A methionine near the C-terminus of the target, UPF0122 protein SAMN04487792_0668, sat at one edge of a helical site lined with leucines and isoleucines and bordered by charged side chains. The starting design was a 63-residue minibinder.

Target sequence: MDELEKNETIGDLYAYYGKLLTKSQQNYFEDYYYNDLSLSEIAANHQVSRQAVYDNLRRCRKLLFNYEEKLQMQKEYNEIEQALASLSEIVKQKKQDQALSLINDLLAKMRGE

Starting binder: SPITEEEREKNDKELAEALAEIIEKYGKTIEGIVAFLDVTKDNPRLVSREVLIEAIEELLELL

All structures here were modeled, so every effect on binding is a prediction rather than a measurement. At the outset, binder helix 2 ran along the target from Y77 to K92, while helix 3 lay against target I103, L106, L107 and M110. Each step mutated the working design, the best so far, and was compared with it.

Step 1, R8Y+D42G+R49I+E57R, ranked far worse, with no reliable pose. On binder helix 3, R49 had formed a salt bridge with target E76 and a hydrogen bond to the M110 backbone, neither possible for isoleucine. Arginine at 57 also put a positive charge where glutamate had paired with target R111.

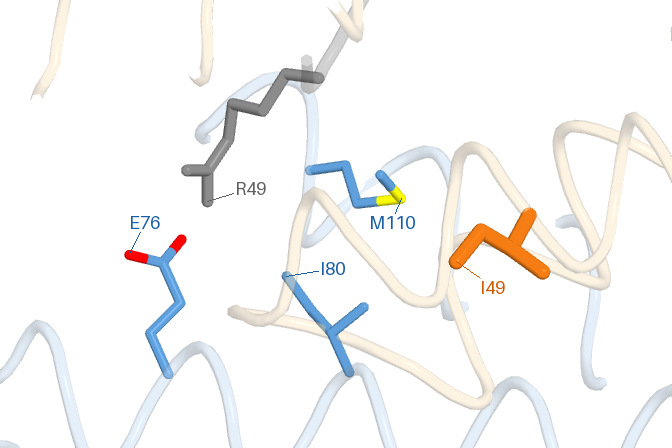
R49I laid onto the earlier pose near target E76, I80 and M110, with the old side chain gray, the new one orange and target residues blue. The close-ups each come from a single predicted structure, whose polar contacts are dashed; the description keeps to bonds found in a majority of the models.

With R8N+R49G+I53M+E57F in step 2, predicted binding was much weaker. The binder could not be placed with confidence. Losing both helix 3 salt bridges again was a plausible cause, although I53, which had rested on target L107 and M110, changed too.

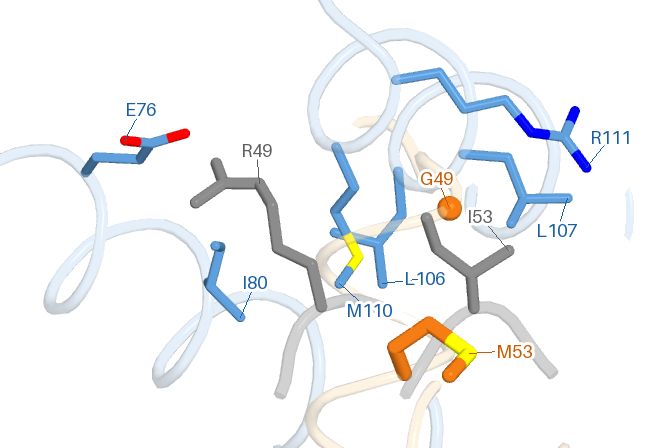
I53M and R49G laid onto the earlier pose near target E76, L107 and M110.

Predicted affinity fell steeply in step 3, L37F+D42I+P44E+I53Q, and no dependable pose emerged. P44 on binder helix 2 had touched target E81, so a glutamate there may have been repelled. Glutamine at 53 also made a hydrophobic contact polar.

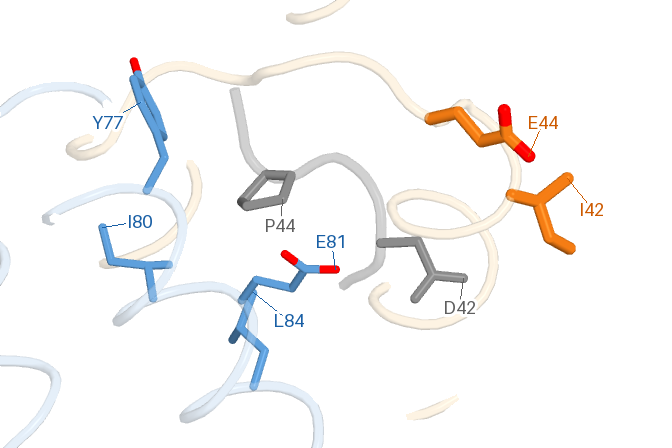
P44E and D42I laid onto the earlier pose near target Y77, E81 and L84.

Step 4 tried R8K+D42E+E57V and ranked worse, its pose uncertain. Two mutations conserved charge, including the one at binder position 42, next to the like charge of target E81. Suspicion therefore fell on valine at 57, which could not pair with target R111.

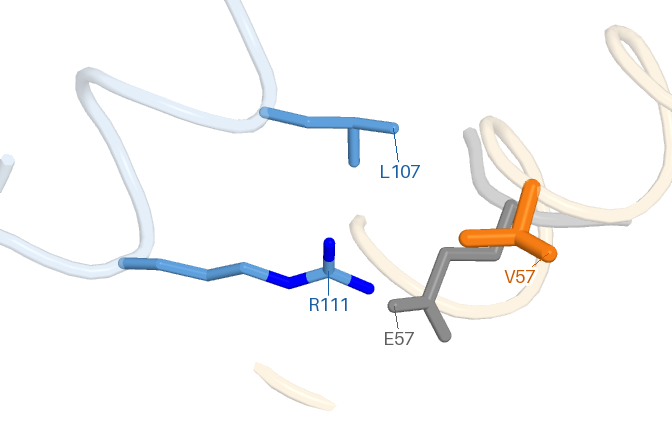
E57V with target L107 and R111.

In step 5, I33V+A35L+D38K+P44V made predicted binding much stronger and became the working design. All four lay in binder helix 2. Where proline had touched only target E81, V44 reached Y77 and I80 as well, suggesting that a branched hydrophobic side chain suited this patch. V33 gained a contact with target V91, whereas L35 made no steady contact. K38 gave up aspartate's hydrogen bond to target S88 and salt bridge with K92, so those were evidently dispensable in this combination.

Nearby, binder I30 now met target K94, L37 settled against L87 and S88, and D42 no longer crowded E81, although V34 lost V91 and I56 lost I103. Better seating of the helix may explain the gain, but no single mutation could be credited.

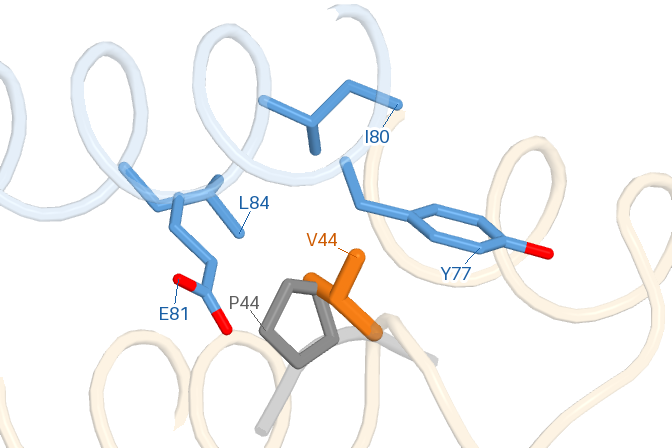
P44V with target Y77, I80, E81 and L84.

V33A+L52I+E57M+L63Q, step 6, ranked far worse and lacked a convincing pose. Alanine shortened the binder's reach toward target V91, and methionine removed the charge facing R111. The binder's terminal L63 had covered target A99 and L100, a greasy surface probably less suited to glutamine.

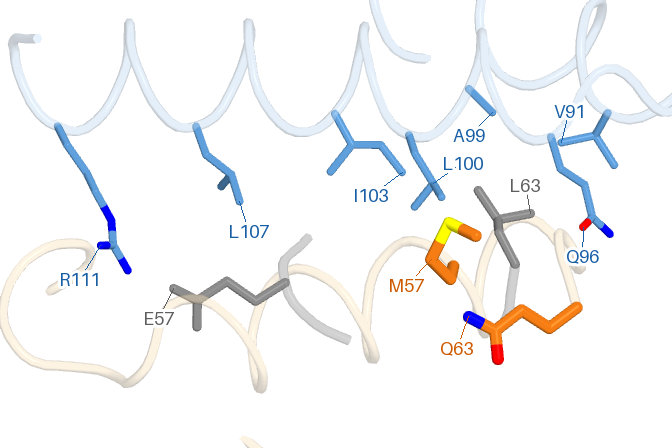
L63Q and E57M with target A99, L100, L107 and R111.

Step 7 brought I3H+L37H+R49F+I53K and a large fall in predicted affinity. With no trustworthy pose, the old contacts were the only guide. Polar residues replaced binder L37 and I53, which had lain against target L87 and M110 respectively, while phenylalanine at 49 left target E76 without its partner.

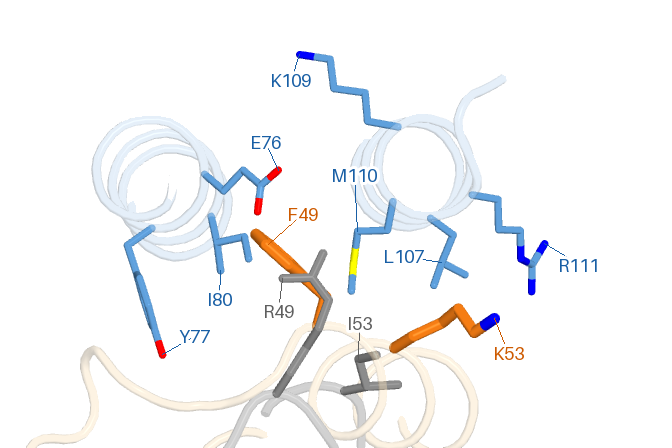
R49F and I53K with target E76, L107 and M110.

For V33A+R49H+E57R+L59R in step 8, predicted binding was far weaker and the placement unreliable. Histidine, shorter than arginine and mostly neutral, was probably a poor partner for target E76. The new arginines on binder helix 3 brought positive charge toward target R111 and the hydrophobic L87 and I103.

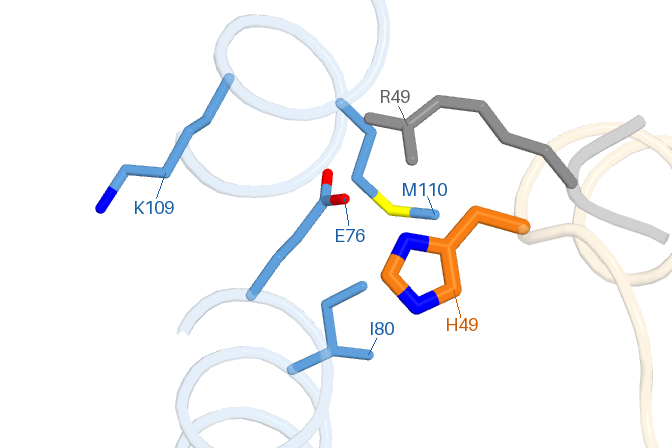
R49H laid onto the earlier pose near target E76, I80 and M110.

Step 9, I3L+R45E+L52V+L63F, ranked worse, and the binder adopted a different pose. Its R45, on helix 2, had hydrogen-bonded to target Y16, Q74 and N78, leaned on Y77 and paired with E81. E45 merely grazed target Q96 and L100, while F63 took over the patch of Y77, I80, E81 and L84. Binder residue 52 moved from target I80 and M110 to V91. Reversing the charge beside E81 may have disfavored the old arrangement, with phenylalanine helping the new one.

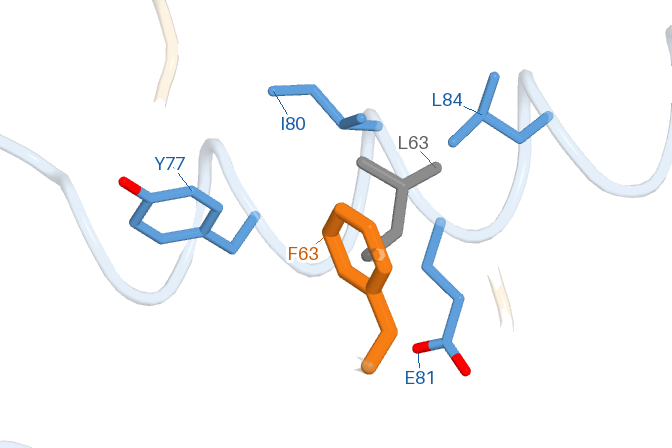
L63F with target Y77, I80, E81 and L84, the old binder laid onto the new pose.

Predicted affinity was essentially unchanged by I3T+R49K+I53Y in step 10, and the working design stayed as it was. Binder K49 kept the salt bridge to target E76 but not the hydrogen bond to M110, hinting that charge mattered most there. Y53 spread across target L107, M110 and R111 and hydrogen-bonded to R111. Meanwhile the binder lost E57's salt bridge, V44's contact with E81 and R45's bond to Q74, so gains and losses may have cancelled.

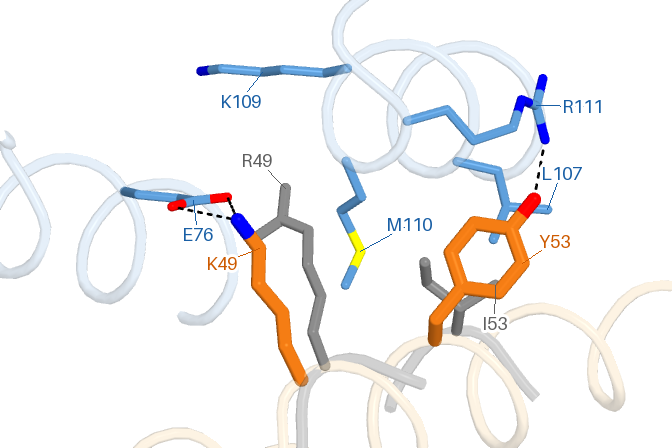
R49K and I53Y with target E76, L107, M110 and R111.

Step 11, P2A+R49L+E57W+L59N, weakened predicted binding greatly, leaving no credible pose. Neutral residues again replaced the binder's partners for target E76 and R111. Alanine may also have loosened the light grip that P2, on binder helix 1, had on target Y14 and G18.

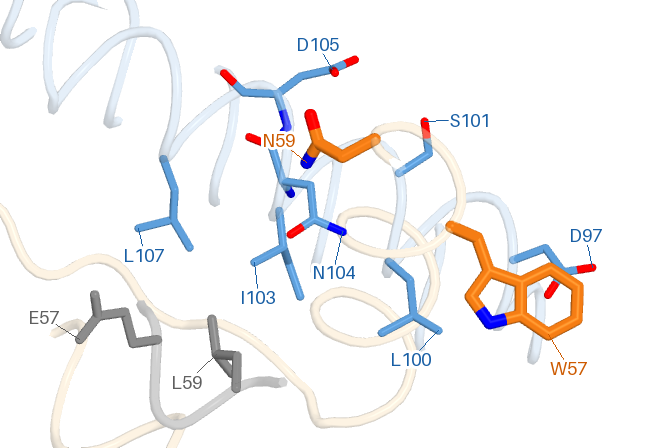
E57W and L59N laid onto the earlier pose near target I103, N104 and L107.

V33A+I56R+E57D ranked far worse in step 12, and the pose was unresolved. I56, in the middle of binder helix 3, had nestled among target L106, L107 and M110, where burying an arginine would likely be costly. Aspartate at 57 kept the charge but had less reach.

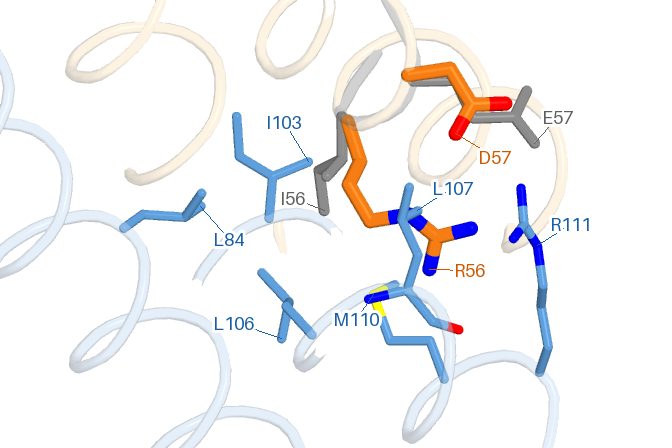
I56R and E57D laid onto the earlier pose near target L106, L107, M110 and R111.

Predicted affinity fell sharply with I30F+L37R+R45A+L59P in step 13. No pose was dependable, and several causes were possible. Binder position 37 now presented a charge to target L87, alanine could not make R45's polar contacts, and proline, lacking a backbone NH, may have disrupted helix 3.

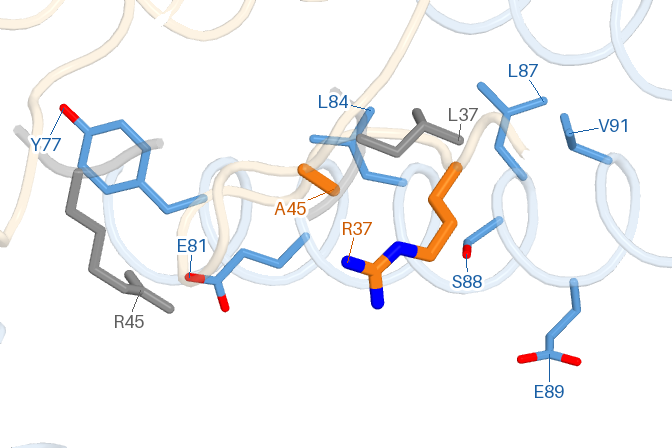
L37R and R45A laid onto the earlier pose near target Y77, E81, L87 and S88.

Step 14 combined P2Y+I53D+E57D, and predicted binding was much weaker, with no confident placement. Aspartate at binder position 53 set a charge against target M110, and two aspartates may have destabilized helix 3. Tyrosine also added bulk beside target Y14 and G18.

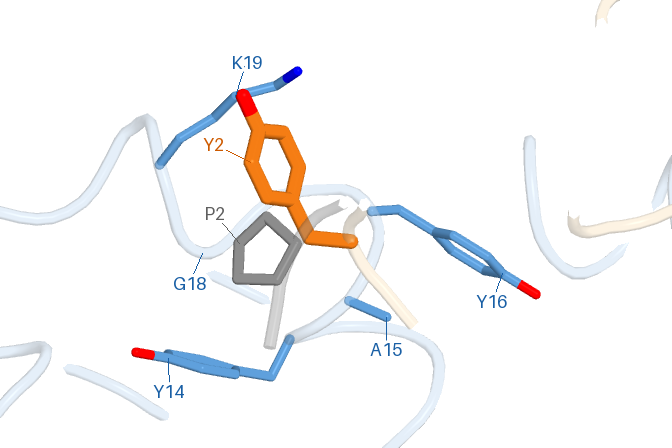
P2Y laid onto the earlier pose near target Y14, A15 and G18.

L37I+R49Q+L63V, step 15, ranked far worse and gave no reliable pose. Glutamine at binder position 49 could hydrogen-bond but could not form a salt bridge with target E76. The other two mutations stayed hydrophobic, though their branching next to the backbone may have fitted target L87 and L100 less well than leucine.

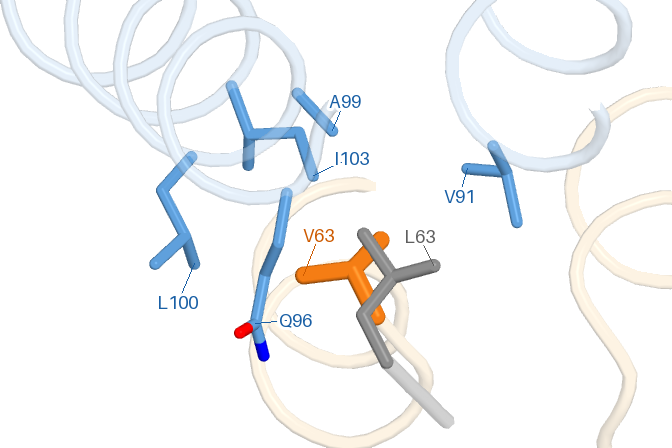
L63V with target Q96, A99, L100 and I103.

In step 16, T4E+T40V+L59A raised predicted affinity and became the working design. On binder helix 2, V40 touched target L84 as threonine had, but with a methyl in place of the hydroxyl, plausibly a better match for leucine. E4 made no steady contact, and A59 only brushed target I103. Binder I30 and V34 gained contacts with target V91, and I56 regained I103, while R45 lost its bond to Q74 and R49 its packing on M110. The smaller residue at 59 may have let the helices settle closer, though no mutation was tested alone.

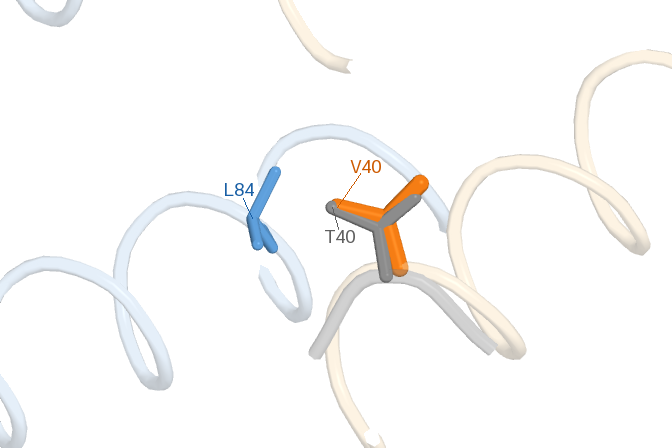
T40V with target L84.

That design was the best overall and ranked far better than the start, with a confidently predicted interface. It carried I33V+A35L+D38K+P44V from step 5 and T4E+T40V+L59A from step 16.

Final binder: SPIEEEEREKNDKELAEALAEIIEKYGKTIEGVVLFLKVVKDNVRLVSREVLIEAIEEALELL

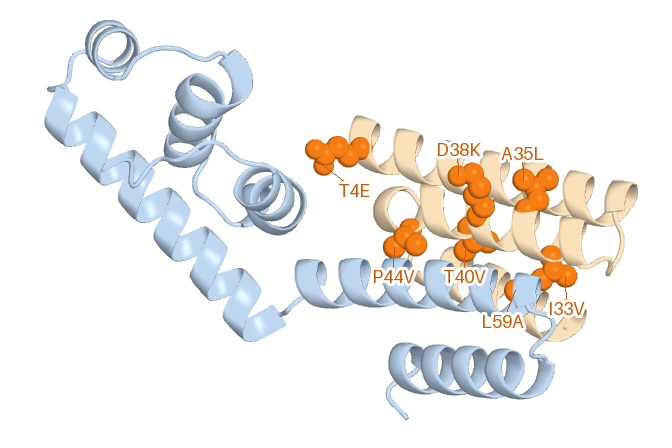
The whole final complex, with the target pale blue, the binder pale orange and side chains that differ from the start as orange spheres.

For this target, the predictions favor a continuous hydrophobic face on two binder helices. On helix 2, that means aliphatic side chains at 30, 33 and 34 around target V91, leucine at 37 against L87, and valines at 40 and 44 over L84 and I80. From helix 3 to the terminus, positions 52, 53, 56, 60 and 63 cover target M110, L107, I103 and L100. Tyrosine was tolerated at 53 and alanine at 59.

Around that face, the predictions favor complementary charges: arginine at binder 45 for target E81 and its polar neighbors, arginine or lysine at 49 for E76 and, less certainly, glutamate at 57 for R111. They disfavor charges within the hydrophobic face, proline in the middle of helix 3, and loss of the positive charge at 45 or 49. Because mutations always came in groups, each single-position preference remains an inference.